Student: Here are the starting sequences.

Target, a DUF1330 domain-containing protein: MSKAYWVSCYREISDPKKYASYIQLAIPAIAAGGGVFLARDVAAYAYEDGQQDRTIIIEFPDLESARATHDGEAYAAALEALGDGAVRDIRLVGGVSQA

Binder, a nanobody: EVQLVESGGGLVQAGDSLRLSCTASGRTYGIDAVAWFRQAPGKEREFVSVIRLDGGSTDYADSVRGRFSISADSAKNTVYLQMNSLKPEDTAVYYCAVTYPFSDSRHRNERWYAHWGQGTQVTVSS

In silico complex, binder last:
């Protein structure tokens, strides 16, 4: 099976305390789903409609595991903690096949 | 939750050095930066210094630049503030604080920090 990628592009973090609560729940939820962080920082460069804001890339074993993680109860608790504390563009995408 | 404990404060003479420590315990994963703030009697709490835990980049308030140095020891979950050439104007309660999303434009604003220590007193006599 091909790897899959959870890509989060932040547009704003308006409440750093809600973000802190989210991260404390989200990181273990992602790890439990088999996610491994490949990138987690403010974008060094932004082009066209890109924003120089936090950009996250998480690798999962497959698209099903990425989706199950996002839709699971552990991550739902993280989303509840986040509330309206950030605005994000999140996409789950399958990787390019290697064979 | 995360708990932060400052230590290393005390009474010293002008020109002396002190090293403050900020040790984190509990849920420490996800912390992006650690900062020191201080509050002198009758004044607002002000930014002193910050270090990003990934990559170690730092910033300092102009009043302490060149005299204070911030560093981190990830093995000990501890951030240090080395304070050299202390002046009576450095007398304050020093607080450490953490933020989960570092921001170049907001890291000097105390409202950007999610968790705070109880503070440690530094008194510099002339």
């Amino acid at each position: 099976m091909s790897k899959a990628y959870w890509v989060s592009c932040y547009r704003e973090i308006s409440d750093p305390k809600k973000y802190a609560s989210y991260i404390q729940l989200a990181i273990p939820a992602i790890a439990a789903g088999g996610g491994v962080f490949l990138a987690r920082d403010v974008a060094a460069y932004a082009y066209e409609d890109g924003q120089q804001d936090r950009t996250i890339i998480i690798e999962f074993p497959d698209l099903e595991s990425a989706r199950a993680t996002h839709d699971g109860e552990a991550y739902a608790a993280a989303l509840e903690a986040l509330g309206d504390g950030a605005v994000r563009d999140i996409r789950l995408v399958g990787g390019v096949s290697q064979a | 939750e995360v708990q932060l404990v400052e230590s290393g404060g005390g009474l010293v003479q002008a020109g002396d050095s002190l090293r403050l420590s900020c040790t984190a315990s509990g849920r420490t994963y996800g912390i992006d930066a650690v900062a020191w703030f201080r509050q002198a009697p009758g004044k607002e709490r002000e930014f002193v210094s910050v270090i990003r835990l990934d990559g170690g980049s730092t910033d300092y308030a102009d009043s302490v630049r060149g005299r204070f140095s911030i560093s981190a020891d990830s093995a000990k979950n501890t951030v240090y503030l080395q304070m050299n050439s202390l002046k009576p104007e450095d007398t304050a309660v020093y607080y450490c604080a953490v933020t989960y999303p570092f921001s170049d434009s907001r890291h000097r604003n105390e409202r950007w920090y999610a968790h705070w220590g109880q503070g440690t007193q530094v008194t510099v006599s002339s």

How does this design sit?

Tutor: Every structure and binding outcome here is a computational prediction, not a measurement. Numbering is sequential along each chain, without an antibody scheme.

The binder's Tyr29, in CDR1, lies against a target helix at Gln24, Ile27 and Pro28. From CDR3, Tyr100 covers the target's Tyr19, Ala20, Ile23 and Gln24, while Pro101 meets Ile13 and Tyr19. The binder's Asp32 and Arg52 form salt bridges with the target's strand residues Arg54 and Asp41, respectively.

Student: Does T28N/P101N bind more tightly than the starting design?

Tutor: Yes, it is predicted to, and it becomes the incumbent. Pro101 offered only packing, whereas Asn101 keeps the target's Ile13, gives up Tyr19 and hydrogen-bonds to Arg54. Asn28 grazes the target's Gln24, and the binder's Gly30 gains a backbone hydrogen bond to Arg40. A polar group near Arg54 may help, though neither substitution is isolated.

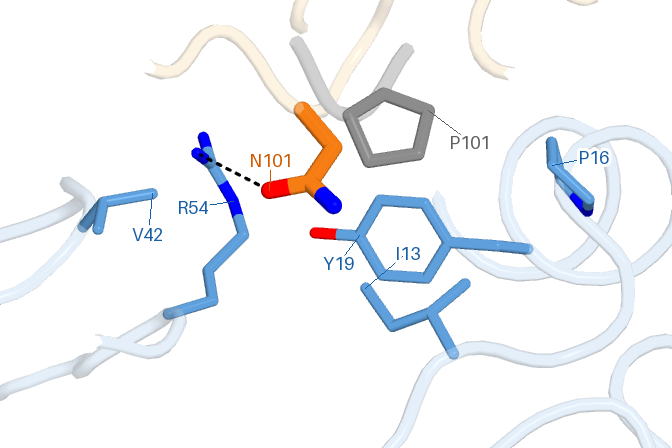
P101N beside the target's Ile13, Tyr19 and Arg54, with the old side chain gray, the new one orange and target residues blue. The close-ups each come from a single predicted structure, whose polar contacts are dashed; the text counts only contacts that most of the models share.

Student: Would I31F/R111K bind weaker than the incumbent, or stronger?

Tutor: Weaker, the model predicts. Binder position 31 makes no consistent contact either way. The incumbent's Arg111 hydrogen-bonds to the target's Ser14 backbone, while lysine only brushes Pro16. Charge alone may not replace arginine's longer, branched tip.

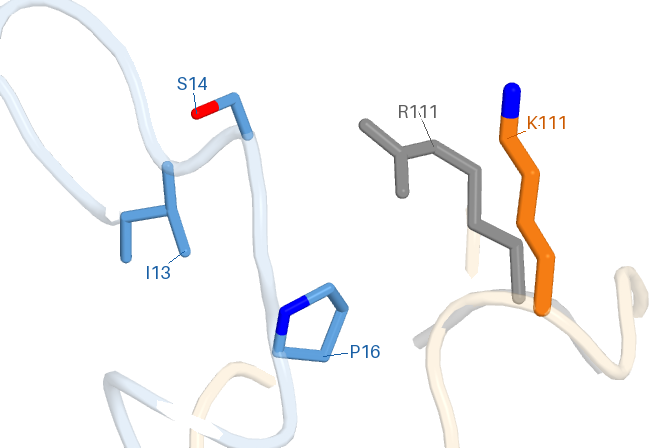
R111K near the target's Ile13, Ser14 and Pro16.

Student: Does G30V/A114L weaken the interaction?

Tutor: Yes, greatly, by prediction. Gly30 had bonded to the target's Arg40 and Ala114 rested against Lys17, but this candidate has no reliable placement. Either larger side chain might crowd the interface.

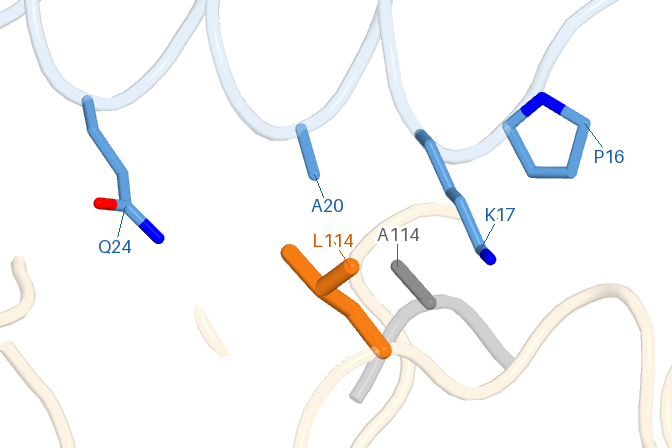
A114L near the target's Pro16, Lys17 and Ala20.

Student: Does Y29F/R111N make the binder stickier?

Tutor: No, it is expected to be less sticky. Phe29 keeps tyrosine's contacts with the target helix, but Asn111 loses the bond to the target's Ser14. That suggests position 111, without clearing the missing hydroxyl.

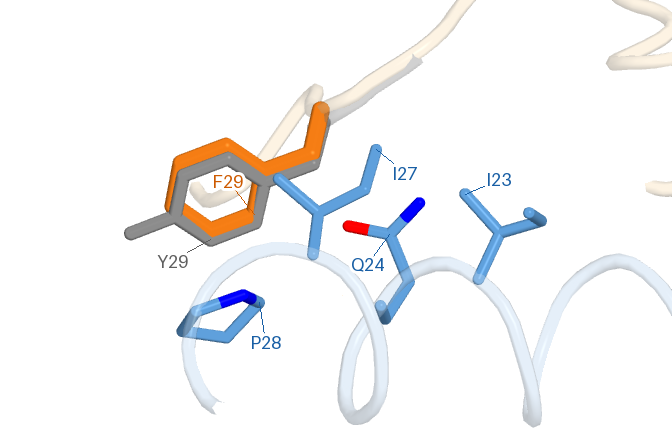
Y29F beside the target's Gln24, Ile27 and Pro28.

Student: Does G30S/F102Y bind more tightly than the incumbent?

Tutor: No, predicted binding is weaker. Ser30 hydrogen-bonds to the target's Arg40, as glycine's backbone did. Phe102 only skimmed the target's Val42 and Arg54, while Tyr102 bonds to Arg54 through its backbone. These contacts don't explain the decline.

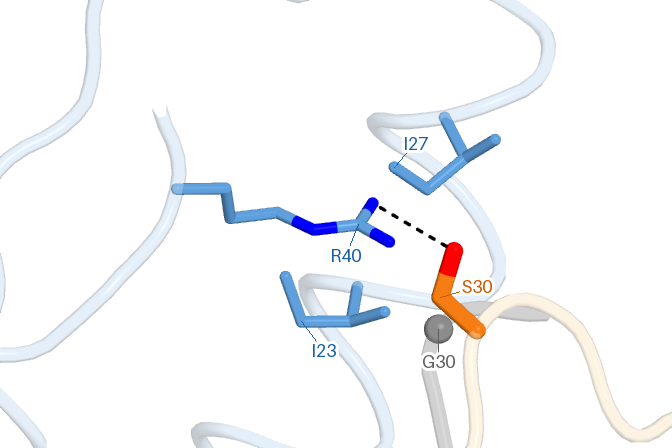
G30S near the target's Ile23, Ile27 and Arg40.

Student: Would N101D bind weaker or stronger?

Tutor: Stronger, by prediction, making it the new incumbent. Asparagine's hydrogen bond to the target's Arg54 becomes a salt bridge, and Asp101 nestles against Ile13, Tyr19 and Arg54. A similarly sized residue with complementary charge plausibly outweighs some lost contacts elsewhere in CDR3.

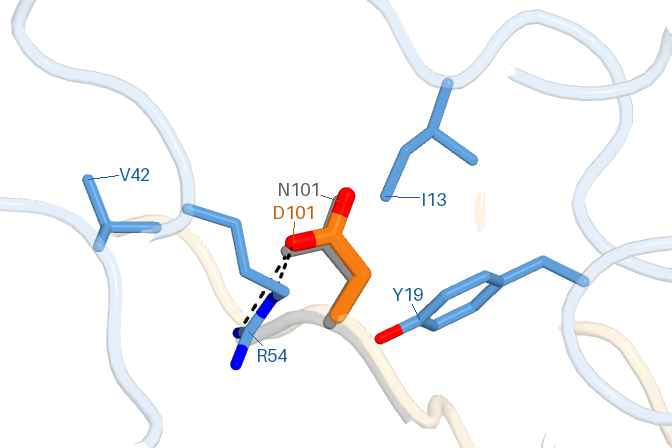
N101D among the target's Ile13, Tyr19 and Arg54.

Student: Does Y29N/R111K weaken the interaction?

Tutor: Yes, in the model it does. Asn29 only grazes the target helix that tyrosine's ring covered, and Lys111 again misses the target's Ser14. Either loss could be responsible.

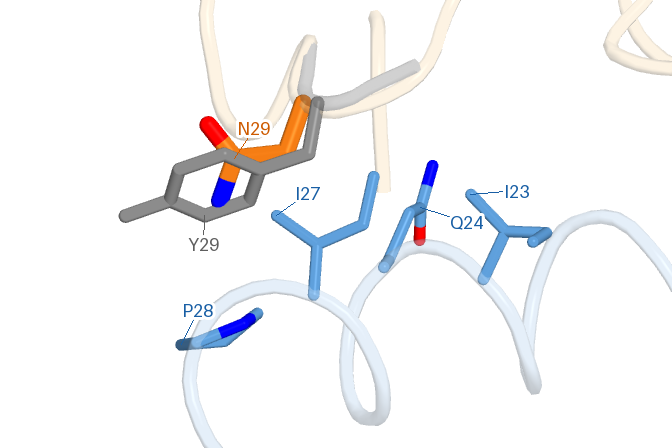
Y29N beside the target's Ile23, Gln24 and Pro28.

Student: Does Y100D make the binder stickier?

Tutor: No, it is predicted to be far less sticky, with no dependable pose. Tyr100 lay across the target's Tyr19, Ala20 and Ile23. A short, charged side chain probably suits that largely nonpolar patch poorly.

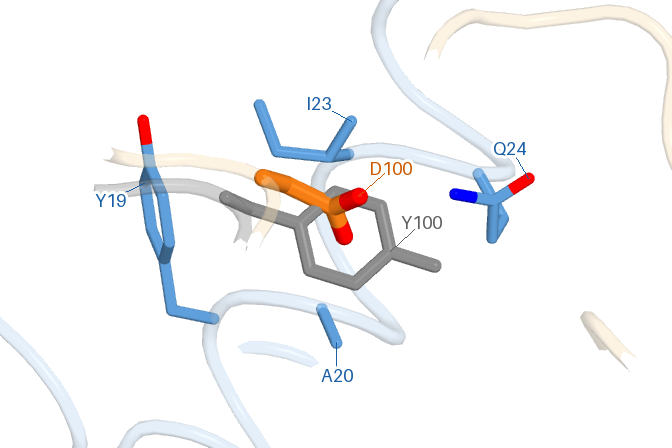
Y100D laid onto the earlier design's pose, near the target's Tyr19, Ala20 and Ile23.

Student: Does I31P/D32E bind more tightly than the incumbent?

Tutor: Yes, computed binding is tighter, and both substitutions carry forward. Asp32 paired with the target's Arg54 alone, whereas the longer Glu32 bridges to both Arg40 and Arg54. The binder's Tyr100 gains a backbone bond to Arg40, while Asp101 loses its salt bridge. Pro31, like isoleucine, has no lasting contact but might stiffen the loop, so the credit can't be divided.

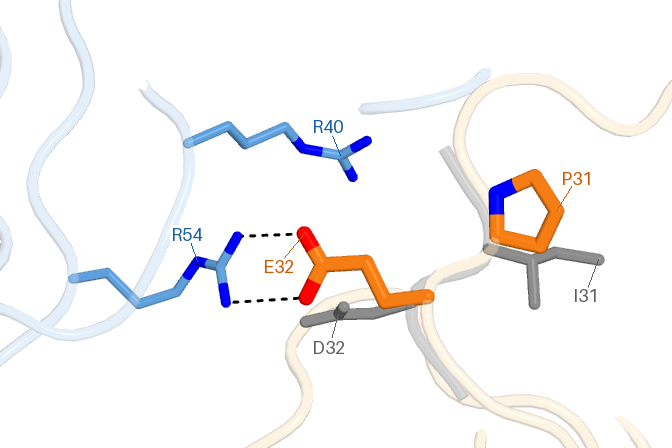
I31P/D32E near the target's Arg40 and Arg54.

Student: Would Y29S/E32I bind weaker or stronger?

Tutor: Much weaker, the prediction says. Ser29 keeps the target's Gln24 and Ile27 but loses Pro28. Ile32 still leans on the target's Arg40, yet cannot form glutamate's salt bridges. Both changes plausibly contribute.

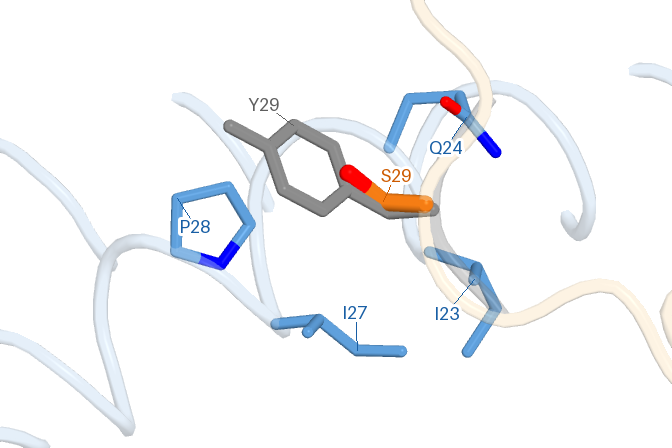
Y29S beside the target's Gln24, Ile27 and Pro28.

Student: Does R111W weaken the interaction?

Tutor: Yes, the modelled loss is large. Tryptophan gives up arginine's bond to the target's Ser14 and hardly meets Pro16. Farther away, the binder's Arg52 loses its salt bridge with Asp41, suggesting a wider disturbance.

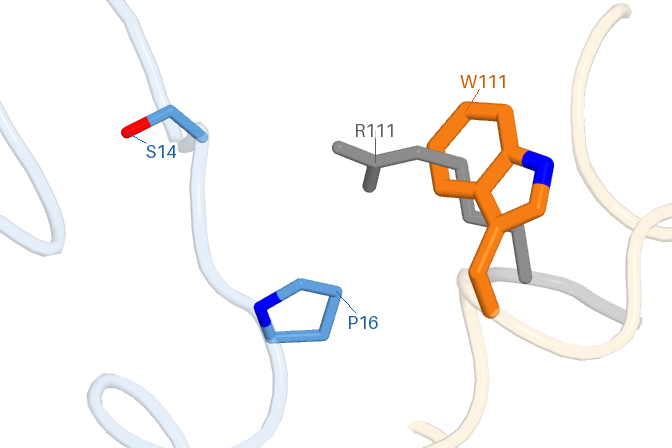
R111W near the target's Ser14 and Pro16.

Student: Does W112I make the binder stickier?

Tutor: No, it is predicted to be about equally sticky, so the incumbent stays. Trp112 rested on the target's Pro16, which isoleucine only brushes, so that packing seems dispensable. The binder's Arg111 also loses its Ser14 bond here, so that bond alone may not explain arginine's value.

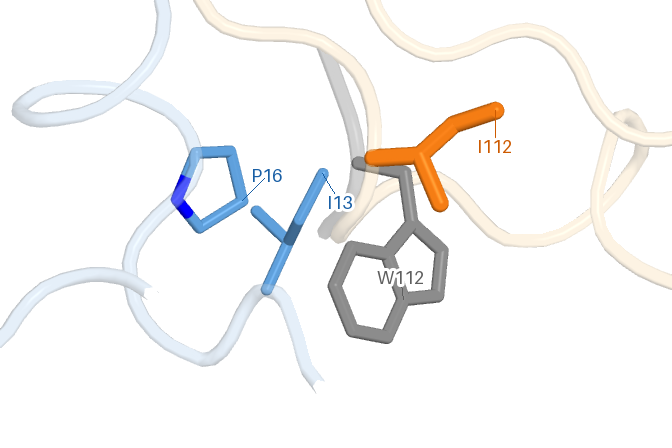
W112I near the target's Ile13 and Pro16.

Student: Does Y29L bind more tightly than the incumbent?

Tutor: No, binding is expected to be far weaker. Leucine keeps tyrosine's contacts with the target's Gln24, Ile27 and Pro28, so those don't explain it. However, the binder's Gly30 and Tyr100 lose their backbone bonds to Arg40. Perhaps tyrosine helps hold the loops in position.

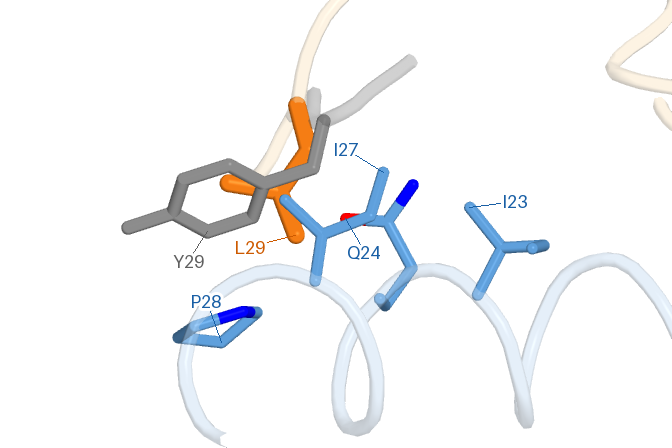
Y29L beside the target's Gln24, Ile27 and Pro28.

Student: Would Y100N bind weaker or stronger?

Tutor: Far weaker, by prediction. Asn100 keeps the backbone bond to the target's Arg40 but trades packing on Tyr19 and Ala20 for Ile23. Since neutral asparagine suffers as aspartate did, the missing ring probably matters beyond any effect of charge.

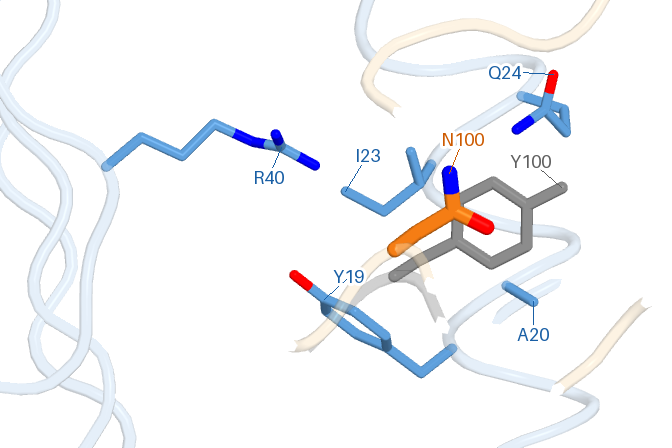
Y100N among the target's Tyr19, Ala20, Ile23 and Arg40.

Student: Does D101N weaken the interaction?

Tutor: No, the predicted interaction is essentially unaffected, and Asp101 stays. Both residues fit against the target's Ile13, Tyr19 and Arg54. The charge that helped earlier may be redundant now that the binder's Glu32 pairs with both arginines.

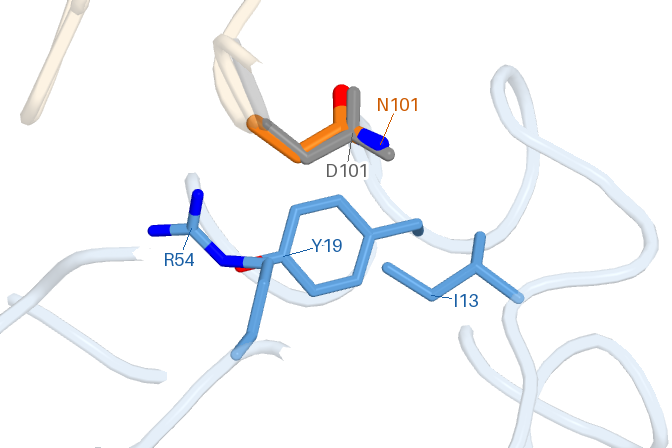
D101N among the target's Ile13, Tyr19 and Arg54.

Student: Does Y29G make the binder stickier?

Tutor: No, it is modelled as far less sticky. Glycine scarcely reaches the target's Gln24 and Ile27 and loses Pro28, and the binder's Tyr100 again releases Arg40. Removing the ring likely costs both packing and loop support.

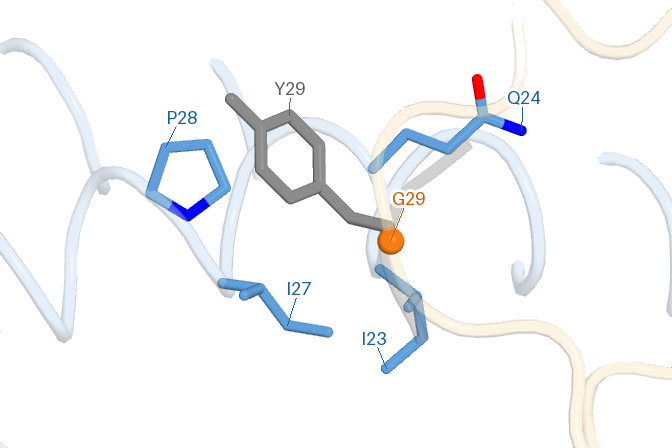
Y29G near the target's Gln24, Ile27 and Pro28.

Student: Does E32D/D101S bind more tightly than the incumbent?

Tutor: No, predicted binding is weaker. Asp32 keeps the target's Arg54 but loses Arg40, and Ser101 retains Tyr19 while losing Ile13 and Arg54. Both shorter side chains appear to lack reach, though their effects aren't separated.

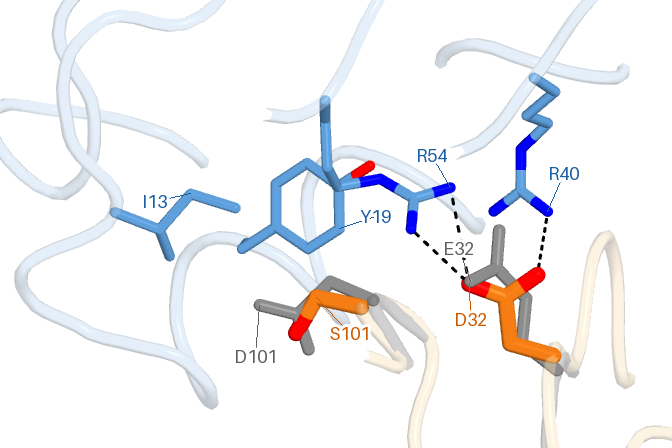
E32D/D101S near the target's Ile13, Tyr19, Arg40 and Arg54.

Student: Which design comes out best overall?

Tutor: The one carrying T28N/I31P/D32E/P101D. It is predicted to bind far better than the start, with a confidently modelled interface.

Its sequence: EVQLVESGGGLVQAGDSLRLSCTASGRNYGPEAVAWFRQAPGKEREFVSVIRLDGGSTDYADSVRGRFSISADSAKNTVYLQMNSLKPEDTAVYYCAVTYDFSDSRHRNERWYAHWGQGTQVTVSS

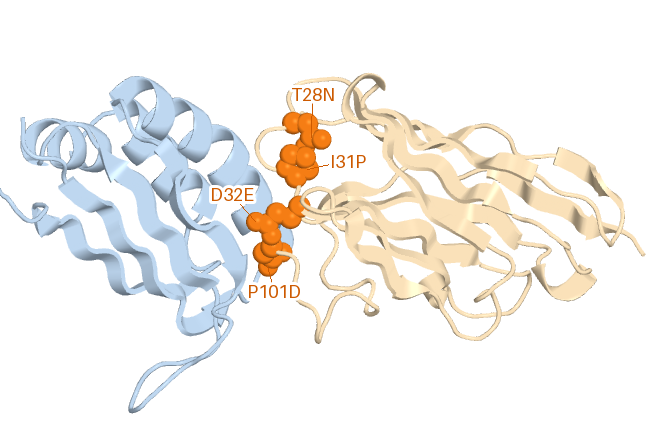
The final complex, with the target pale blue, the binder pale orange and side chains that differ from the start as orange spheres.

Student: What does this target want from a binder?

Tutor: The predictions favor tyrosines at binder positions 29 and 100, covering the target helix from Tyr19 to Pro28. They favor glutamate at 32, long enough to pair with the target's Arg40 and Arg54, and aspartate or, with Glu32 present, asparagine at 101 against Ile13, Tyr19 and Arg54. The best design also keeps the binder's Gly30 against Arg40, Arg52 opposite Asp41 and Arg111 beside Ser14, while position 112 tolerates isoleucine.

They disfavor nonaromatic residues at 29, small polar ones at 100 and tryptophan at 111. Other replacements at 111, shorter or uncharged residues at 32, and added bulk at 30 or 114 also look risky, though that evidence comes only from paired substitutions.